The starting design was a 123-residue nanobody directed against ribosomal silencing factor RsfS from an unclassified member of the Elusimicrobiota. All structures and effects on binding described here were computed, and none was measured. Residues are numbered sequentially along each chain, without an antibody numbering scheme.

Target sequence: MENTTKKIAPITLAKEAARLFWGKKGKKIVVLNVHKLTTIADYIVIGTVESSVQMATVYDFIAAHFKQKGCFQIERQQTKVEQSPNWRIMDYGSVIVNIMTQPTREFYSLEKIWHKARKLTFR

Starting nanobody: QVQLVETGGGLVQAGGSLRLSCVASGGTSSIYTVGWFRQAPGKERDFVAGINLRTSITYYQDSVKGRFTISRDNAKNTVYLQMNSLKPEDTAVYYCKAEVLLPDGSYLFYDVWGRGTLVTVSS

Here is the predicted structure of the unmutated complex.
């Protein structure tokens, strides 16, 4: 059952997710403004983890934080990147968070898709 | 809609070589990655090798590294898997998979699978 009673501004959600990622020792964390580049989301957050344990820790920490604020992930019917030990996606609608291992991040090179996106500071 | 057809499977003796082809049609400019997977009888489908079509970065499962090579020919919309030094444990149905970008330029993907081609390596 979905709880949607509260909204966080997309930029705030993206920066908070990045700070939480950083707080759990994530590496190479970027926040990309894609608002004018796609209809899928306003911001994309990408960060690197070094182990499956850190992957779970980052994922759970971000999810718990936003759950406490009444923000929940959404499902999209037409597409899904398969969740894996090497890449997990948290889709908050306006903000999509990518938690990736370094080899997977290098292989997919998502930042090259978004080379025109403005990078935001979050610290 | 993207479609994939595998060819090049067959019977080969241990130590031999085969080259598999994955020919793509229908909207091929939207394909972001192509990967080869294999499924031995009674086993789950396993990743073998992948290529990012935008960057040419490749990735290999450890068990095939040094023996298999993934490559591409853009003019023919074809991705190859060169399989050398084949072993009986390489016997499987080999499938190609494409990860296809949505039309709005987003990084969200959907999967397209080929029908598979059988490779049998006899001792």
């Amino acid at each position: 059952m979905e709880n949607t009673t509260k909204k966080i501004a997309p930029i705030t959600l993206a920066k908070e997710a990045a700070r939480l990622f950083w707080g759990k020792k994530g590496k190479k964390i970027v926040v990309l403004n894609v608002h004018k580049l796609t209809t899928i989301a306003d911001y994309i957050v990408i960060g690197t983890v070094e182990s499956s344990v850190q992957m779970a820790t980052v994922y759970d920490f971000i999810a718990a934080h936003f759950k406490q604020k009444g923000c929940f992930q959404i499902e999209r019917q037409q597409t899904k990147v398969e969740q894996s030990p090497n890449w997990r996606i948290m889709d908050y609608g306006s903000v999509i968070v990518n938690i990736m291992t370094q080899p997977t991040r290098e292989f997919y090179s998502l930042e090259k898709i978004w080379h025109k996106a403005r990078k935001l500071t979050f610290r | 809609q993207v479609q994939l057809v595998e060819t090049g499977g067959g019977l080969v003796q241990a130590g031999g070589s085969l080259r598999l082809s994955c020919v793509a049609s229908g909207g091929t400019s939207s394909i972001y990655t192509v990967g080869w997977f294999r499924q031995a009888p009674g086993k789950e489908r396993d990743f073998v090798a992948g290529i990012n079509l935008r960057t040419s970065i490749t990735y290999y499962q450890d068990s095939v590294k040094g023996r298999f090579t993934i490559s591409r020919d853009n003019a023919k919309n074809t991705v190859y898997l060169q399989m050398n030094s084949l072993k009986p444990e390489d016997t499987a149905v080999y499938y190609c998979k494409a990860e296809v970008l949505l039309p709005d330029g987003s990084y969200l993907f959907y999967d397209v699978w080929g029908r598979g081609t059988l490779v049998t390596v006899s001792s």

In the model, CDR1 and CDR2 gathered around the target's helical Phe107 and Tyr108. Binder Tyr32 and Asn52 hydrogen-bonded to the backbone there, while Thr33, Ile57 and Tyr59 lay against Phe107. From CDR3, Glu99 hydrogen-bonded to target Tyr108, and the binder's Tyr107 occupied a largely hydrophobic patch between strands and helix. Each mutant was built on, and compared with, the best design up to that point, termed the reference.

## Mutant 1: I57T/Y107N

I57T/Y107N was predicted to render the binder far less potent at binding the target. Binder Ile57 had rested on target Phe107, while binder Tyr107 had packed against Ile44, Trp87, Asn98, Leu110, Ile113 and Trp114 and hydrogen-bonded to Asn98. The mutant could not be placed reliably. Asparagine is probably too small and polar for that patch, although the two changes were not separated.

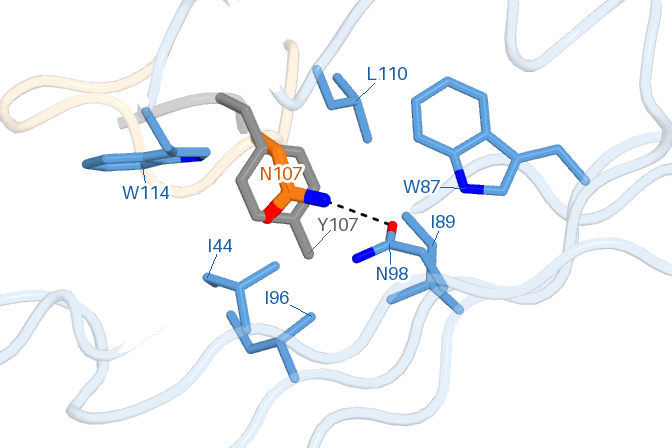
Y107N beside target Ile44, Trp87, Asn98 and Trp114, with the old side chain gray, the new one orange and target residues blue. Throughout, dashed lines are the polar contacts of just the one model drawn; the text follows the consensus of the predictions, so the two can differ.

## Mutant 2: T33R/D104L

In the T33R/D104L variant, the modelled interaction was greatly weakened, and no dependable pose emerged. Binder Thr33 had fitted against target Phe107 and Tyr108, where a long, charged arginine may lack room. Leucine could in principle suit Asp104's contact with target Ile40, but it removed a polar group near Thr38 and Thr39.

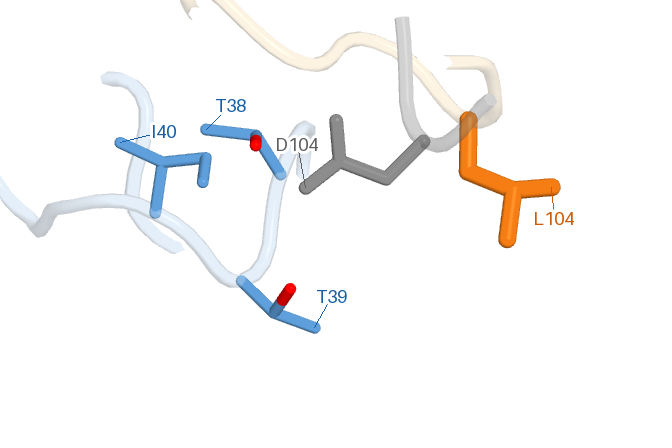
D104L, overlaid on the reference pose, with target Thr38, Thr39 and Ile40.

## Mutant 3: S106L/Y110R

The computed effect of S106L/Y110R on binding was essentially null, and the reference was retained. Binder position 106 traded target Ile40 for Ile113 and Trp114, plausible partners for leucine, while Asp104 also lost contact with Ile40. Tyr110 had only grazed target Gln78 and Thr79, and arginine found no lasting partner. Gains and losses may have cancelled.

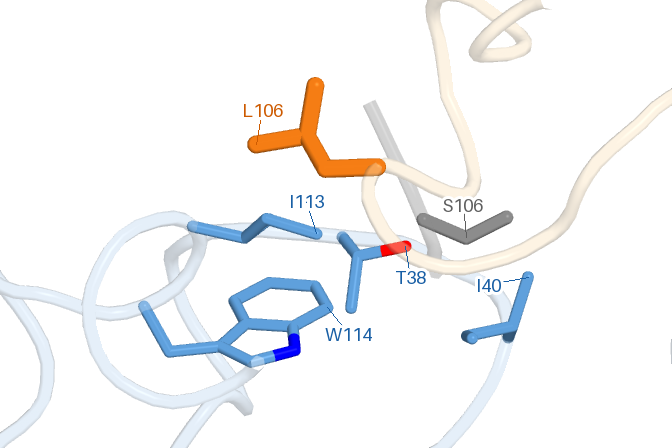
S106L with target Thr38, Ile40, Ile113 and Trp114.

## Mutant 4: Y59H/Y107D

Predicted binding after Y59H/Y107D was much weaker, with no well-defined complex. Histidine replaced a binder ring that had leaned on target Phe107. The likelier liability was aspartate at binder position 107, which would bring a charge into the hydrophobic patch and leave much of it unfilled.

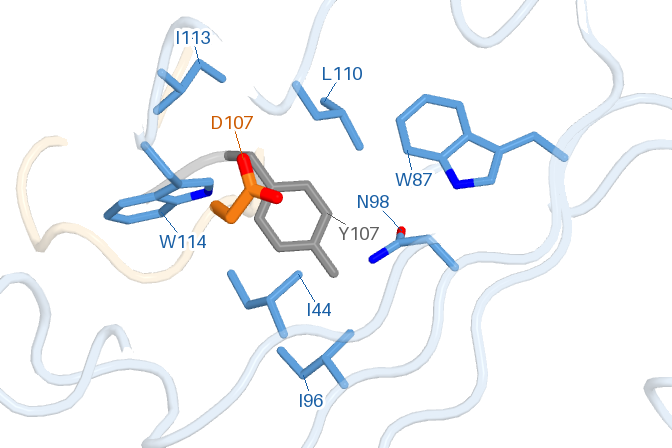
Y107D, overlaid on the reference pose, with target Trp87, Asn98, Leu110 and Trp114.

## Mutant 5: I57V/Y107W

I57V/Y107W was expected to make the binder less potent, and its position on the target was uncertain. Valine merely shortened the binder side chain resting on target Phe107. Tryptophan kept an aromatic ring at binder position 107, but it is bulkier than tyrosine and lacks the hydroxyl, so it may have matched neither the patch's shape nor target Asn98.

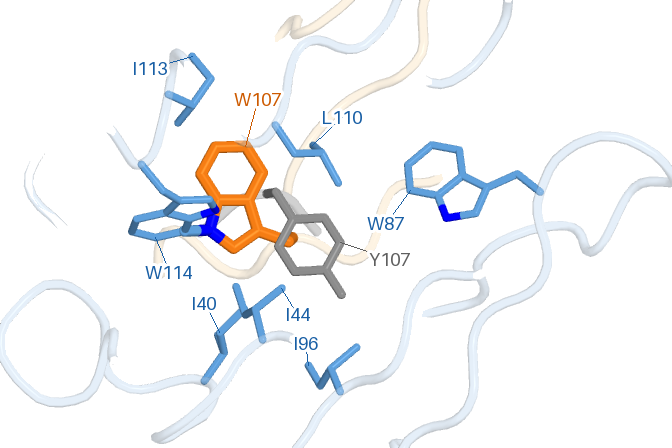
Y107W with target Ile44, Trp87, Leu110 and Trp114.

## Mutant 6: R54E/I57T

In the R54E/I57T variant, the predicted interaction was strengthened, and this design became the reference. Binder Thr57 kept isoleucine's contact with target Phe107, which pointed to Y107N as the main liability in mutant 1. Position 54 made no persistent contact as either arginine or glutamate. The charge reversal might suit nearby target Lys112, but the contacts did not explain the gain.

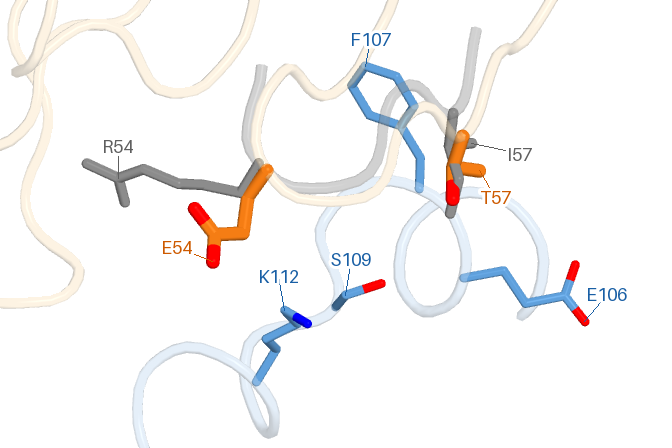
R54E and I57T with target Glu106, Phe107 and Lys112.

## Mutant 7: E54W/T57W

The modelled effect of E54W/T57W was strongly unfavorable, and no convincing pose was found. Binder Glu54 had no regular target partner, whereas Thr57 sat directly against target Phe107. Two large indole rings may have crowded CDR2 away from the helix.

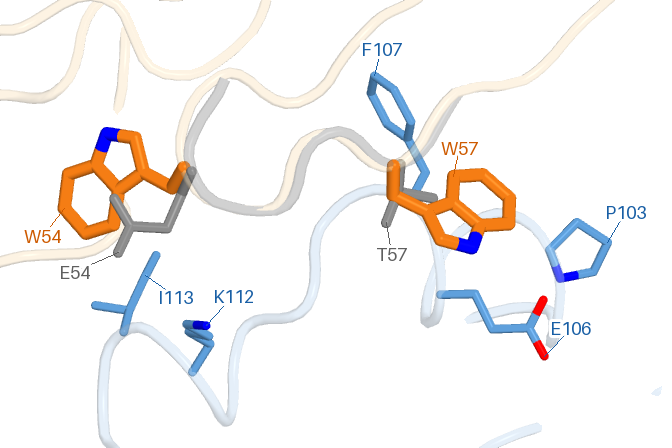
E54W and T57W with target Pro103, Phe107 and Lys112.

## Mutant 8: G50Y/E54T

Computed binding after G50Y/E54T was far weaker, without a reliable placement. Binder Gly50 had only brushed target Phe107, and its lack of a side chain may have left space for that ring, which tyrosine would fill. E54T also removed a negative charge, though from a position with no sustained contact.

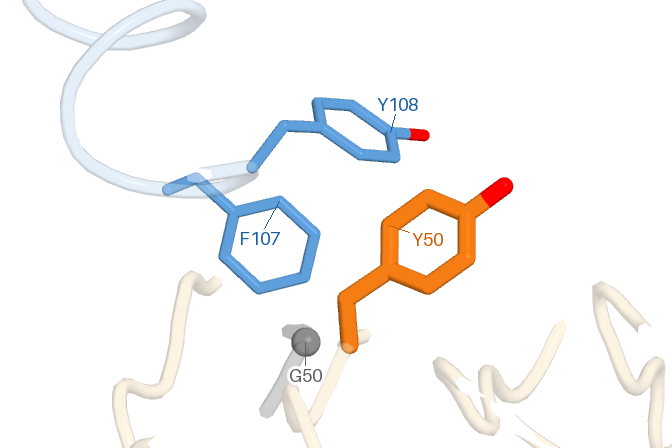
G50Y with target Phe107 and Tyr108.

## Mutant 9: Y32F/T58Y

Y32F/T58Y was predicted to leave the binder much less potent. Binder Phe32 still packed on target Tyr108 and Ile113, but lost the hydrogen bonds that Tyr32 had made to the backbone of Tyr108 and Ser109. Position 58 stayed marginal to target Phe107, and binder Leu102 gained a contact with Thr79. The missing hydroxyl was the clearest explanation, although T58Y may have contributed.

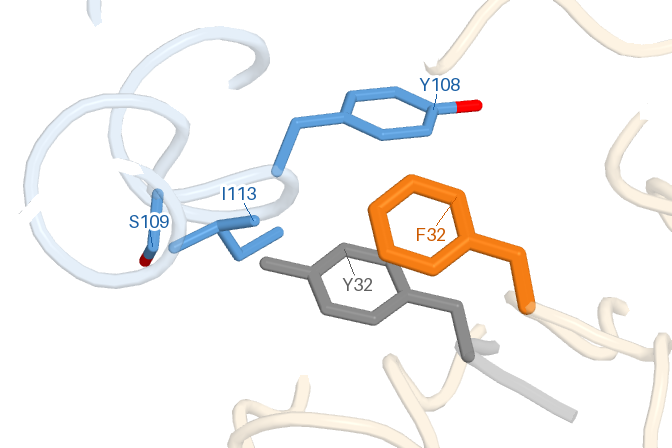
Y32F with target Tyr108, Ser109 and Ile113.

## Mutant 10: Y32M/G50T

In the Y32M/G50T variant, the computed interaction was severely weakened, and the binder had no clear pose. Methionine offered neither the ring nor the hydroxyl with which binder Tyr32 had engaged target Tyr108, Ser109 and Ile113. Threonine at position 50 added a branched side chain close to target Phe107. Either could have been responsible.

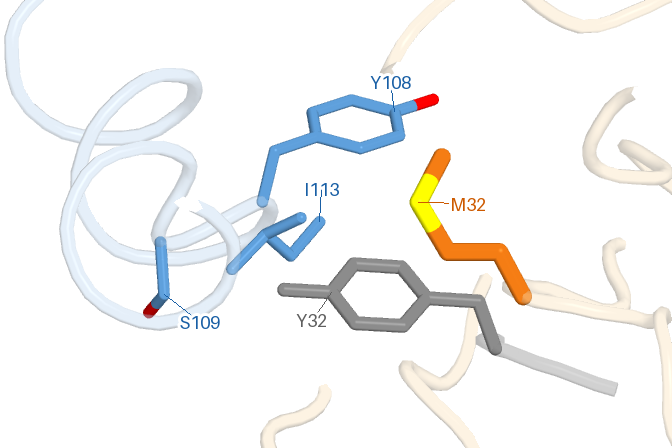
Y32M with target Tyr108, Ser109 and Ile113.

## Mutant 11: T33R/D111I

The predicted effect of T33R/D111I was highly unfavorable, and the complex was poorly defined. Binder Asp111 had made only glancing contact with target Lys80, so isoleucine removed at most a peripheral charge pairing. T33R, shared with mutant 2, again put a large cation where threonine had met target Phe107 and Tyr108, making it the stronger suspect.

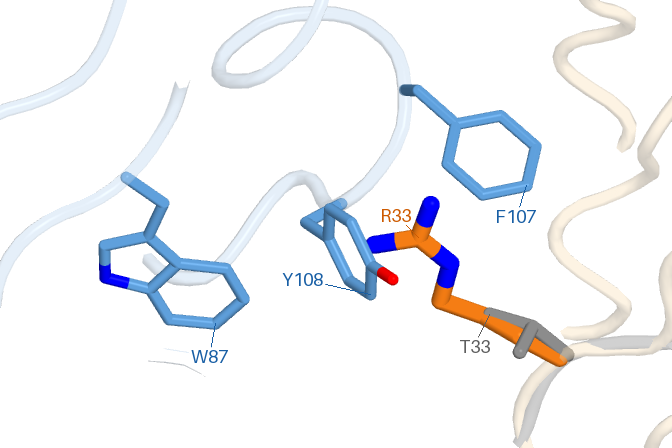
T33R, overlaid on the reference pose, with target Trp87, Phe107 and Tyr108.

## Mutant 12: Y32L/Y107G

Modelled binding after Y32L/Y107G was much weaker, and no trustworthy pose remained. Leucine could not reproduce the hydrogen bonds from binder Tyr32 to the target backbone. Glycine removed the entire side chain of binder Tyr107, which in this reference packed on target Ile96. Both contact regions were thus probably compromised at once.

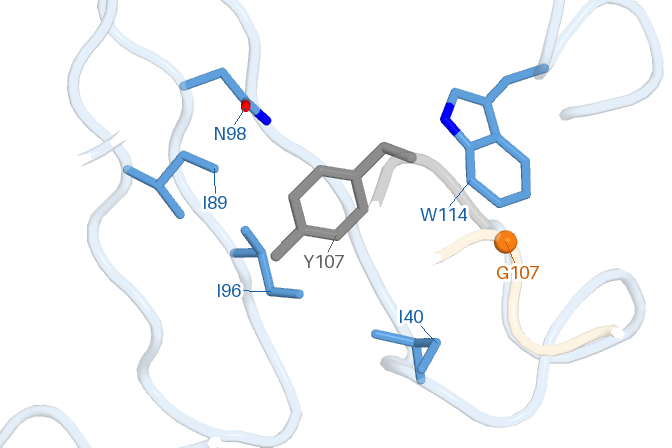
Y107G, overlaid on the reference pose, with target Ile40, Ile96, Asn98 and Trp114.

## Mutant 13: Y59E/Y110R

Y59E/Y110R was predicted to render the binder more potent, and both changes were carried forward. Binder Tyr59 had packed on target Pro103 and Phe107; glutamate kept only the Phe107 contact, presumably through its methylene groups. Position 110 had no lasting contact before or after. An aromatic ring therefore appeared dispensable at position 59, but the contacts did not account for the improvement.

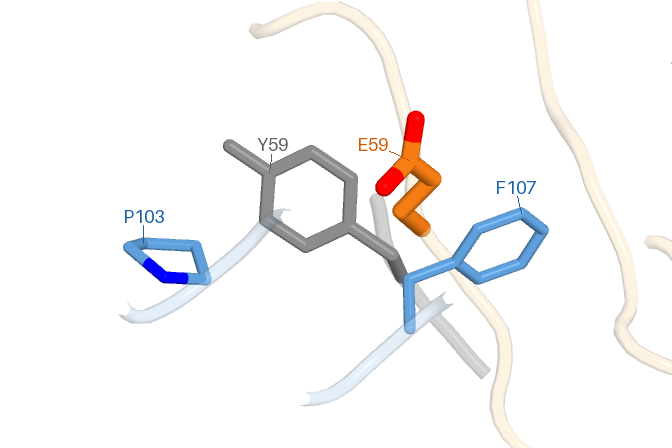
Y59E with target Pro103 and Phe107.

## Mutant 14: Y32M/G50V

In the Y32M/G50V variant, the expected interaction was greatly weakened, with no secure placement on the target. Binder Tyr32 had hydrogen-bonded to the backbone of target Tyr108 and Ser109 and packed on Ile113. As in mutant 10, its hydroxyl was lost while a branched residue replaced Gly50 beside target Phe107, so the two effects could not be distinguished.

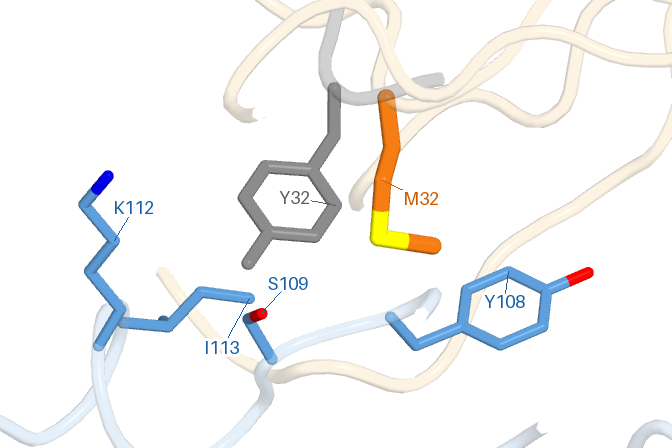
Y32M with target Tyr108, Ser109, Lys112 and Ile113.

## Mutant 15: L102G/P103K

The computed effect of L102G/P103K was favorable, and the mutant became the reference. Binder Leu102 had scarcely reached target Gln78, and neither Gly102 nor either residue at position 103 held a contact. Adding glycine and removing proline may have let CDR3 settle differently, but direct contacts did not explain the result.

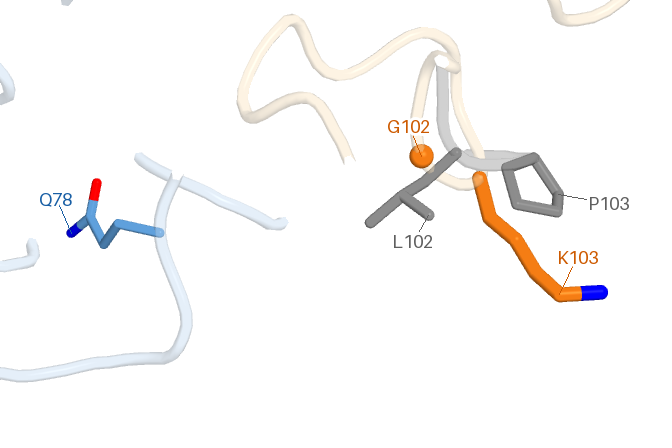
L102G and P103K with target Gln78.

## Final design and target preferences

Mutant 15 was the best design overall, carrying R54E/I57T/Y59E/L102G/P103K/Y110R. Its predicted binding was far stronger than that of the starting design, and its interface was modelled with moderate confidence.

Final nanobody: QVQLVETGGGLVQAGGSLRLSCVASGGTSSIYTVGWFRQAPGKERDFVAGINLETSTTEYQDSVKGRFTISRDNAKNTVYLQMNSLKPEDTAVYYCKAEVLGKDGSYLFRDVWGRGTLVTVSS

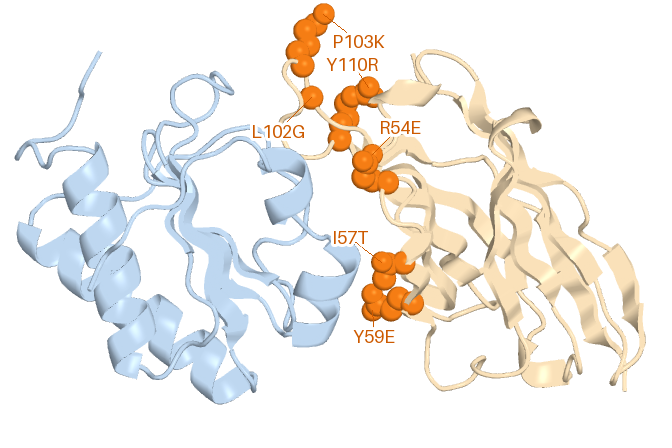
The final complex, with the target pale blue, the binder pale orange and side chains that differ from the start as orange spheres.

The predictions favored preserving two contact regions. Around target Phe107 and Tyr108, they favored binder Tyr32 with its backbone-binding hydroxyl, a compact Thr33, the hydrogen bonds of Asn52 and Glu99, and the Phe109 ring against Trp87 and Tyr108. In the hydrophobic patch, they favored binder Tyr107, whose ring packed among Ile40, Ile44, Trp87, Leu110 and Trp114 and which hydrogen-bonded to Asn98. Alongside it in the final model, binder Leu108 packed on target Ile40, Arg76 and Ile96, and Asp104 hydrogen-bonded to Thr38 and Thr39.

The predictions argued against replacing Tyr32 or Tyr107, adding a side chain at Gly50, and placing arginine at 33 or tryptophan at 57, although every change was tested as part of a pair. The modelled gains came instead from the margins, with polar or acidic residues at binder positions 54, 57 and 59, and glycine or basic residues at 102, 103 and 110.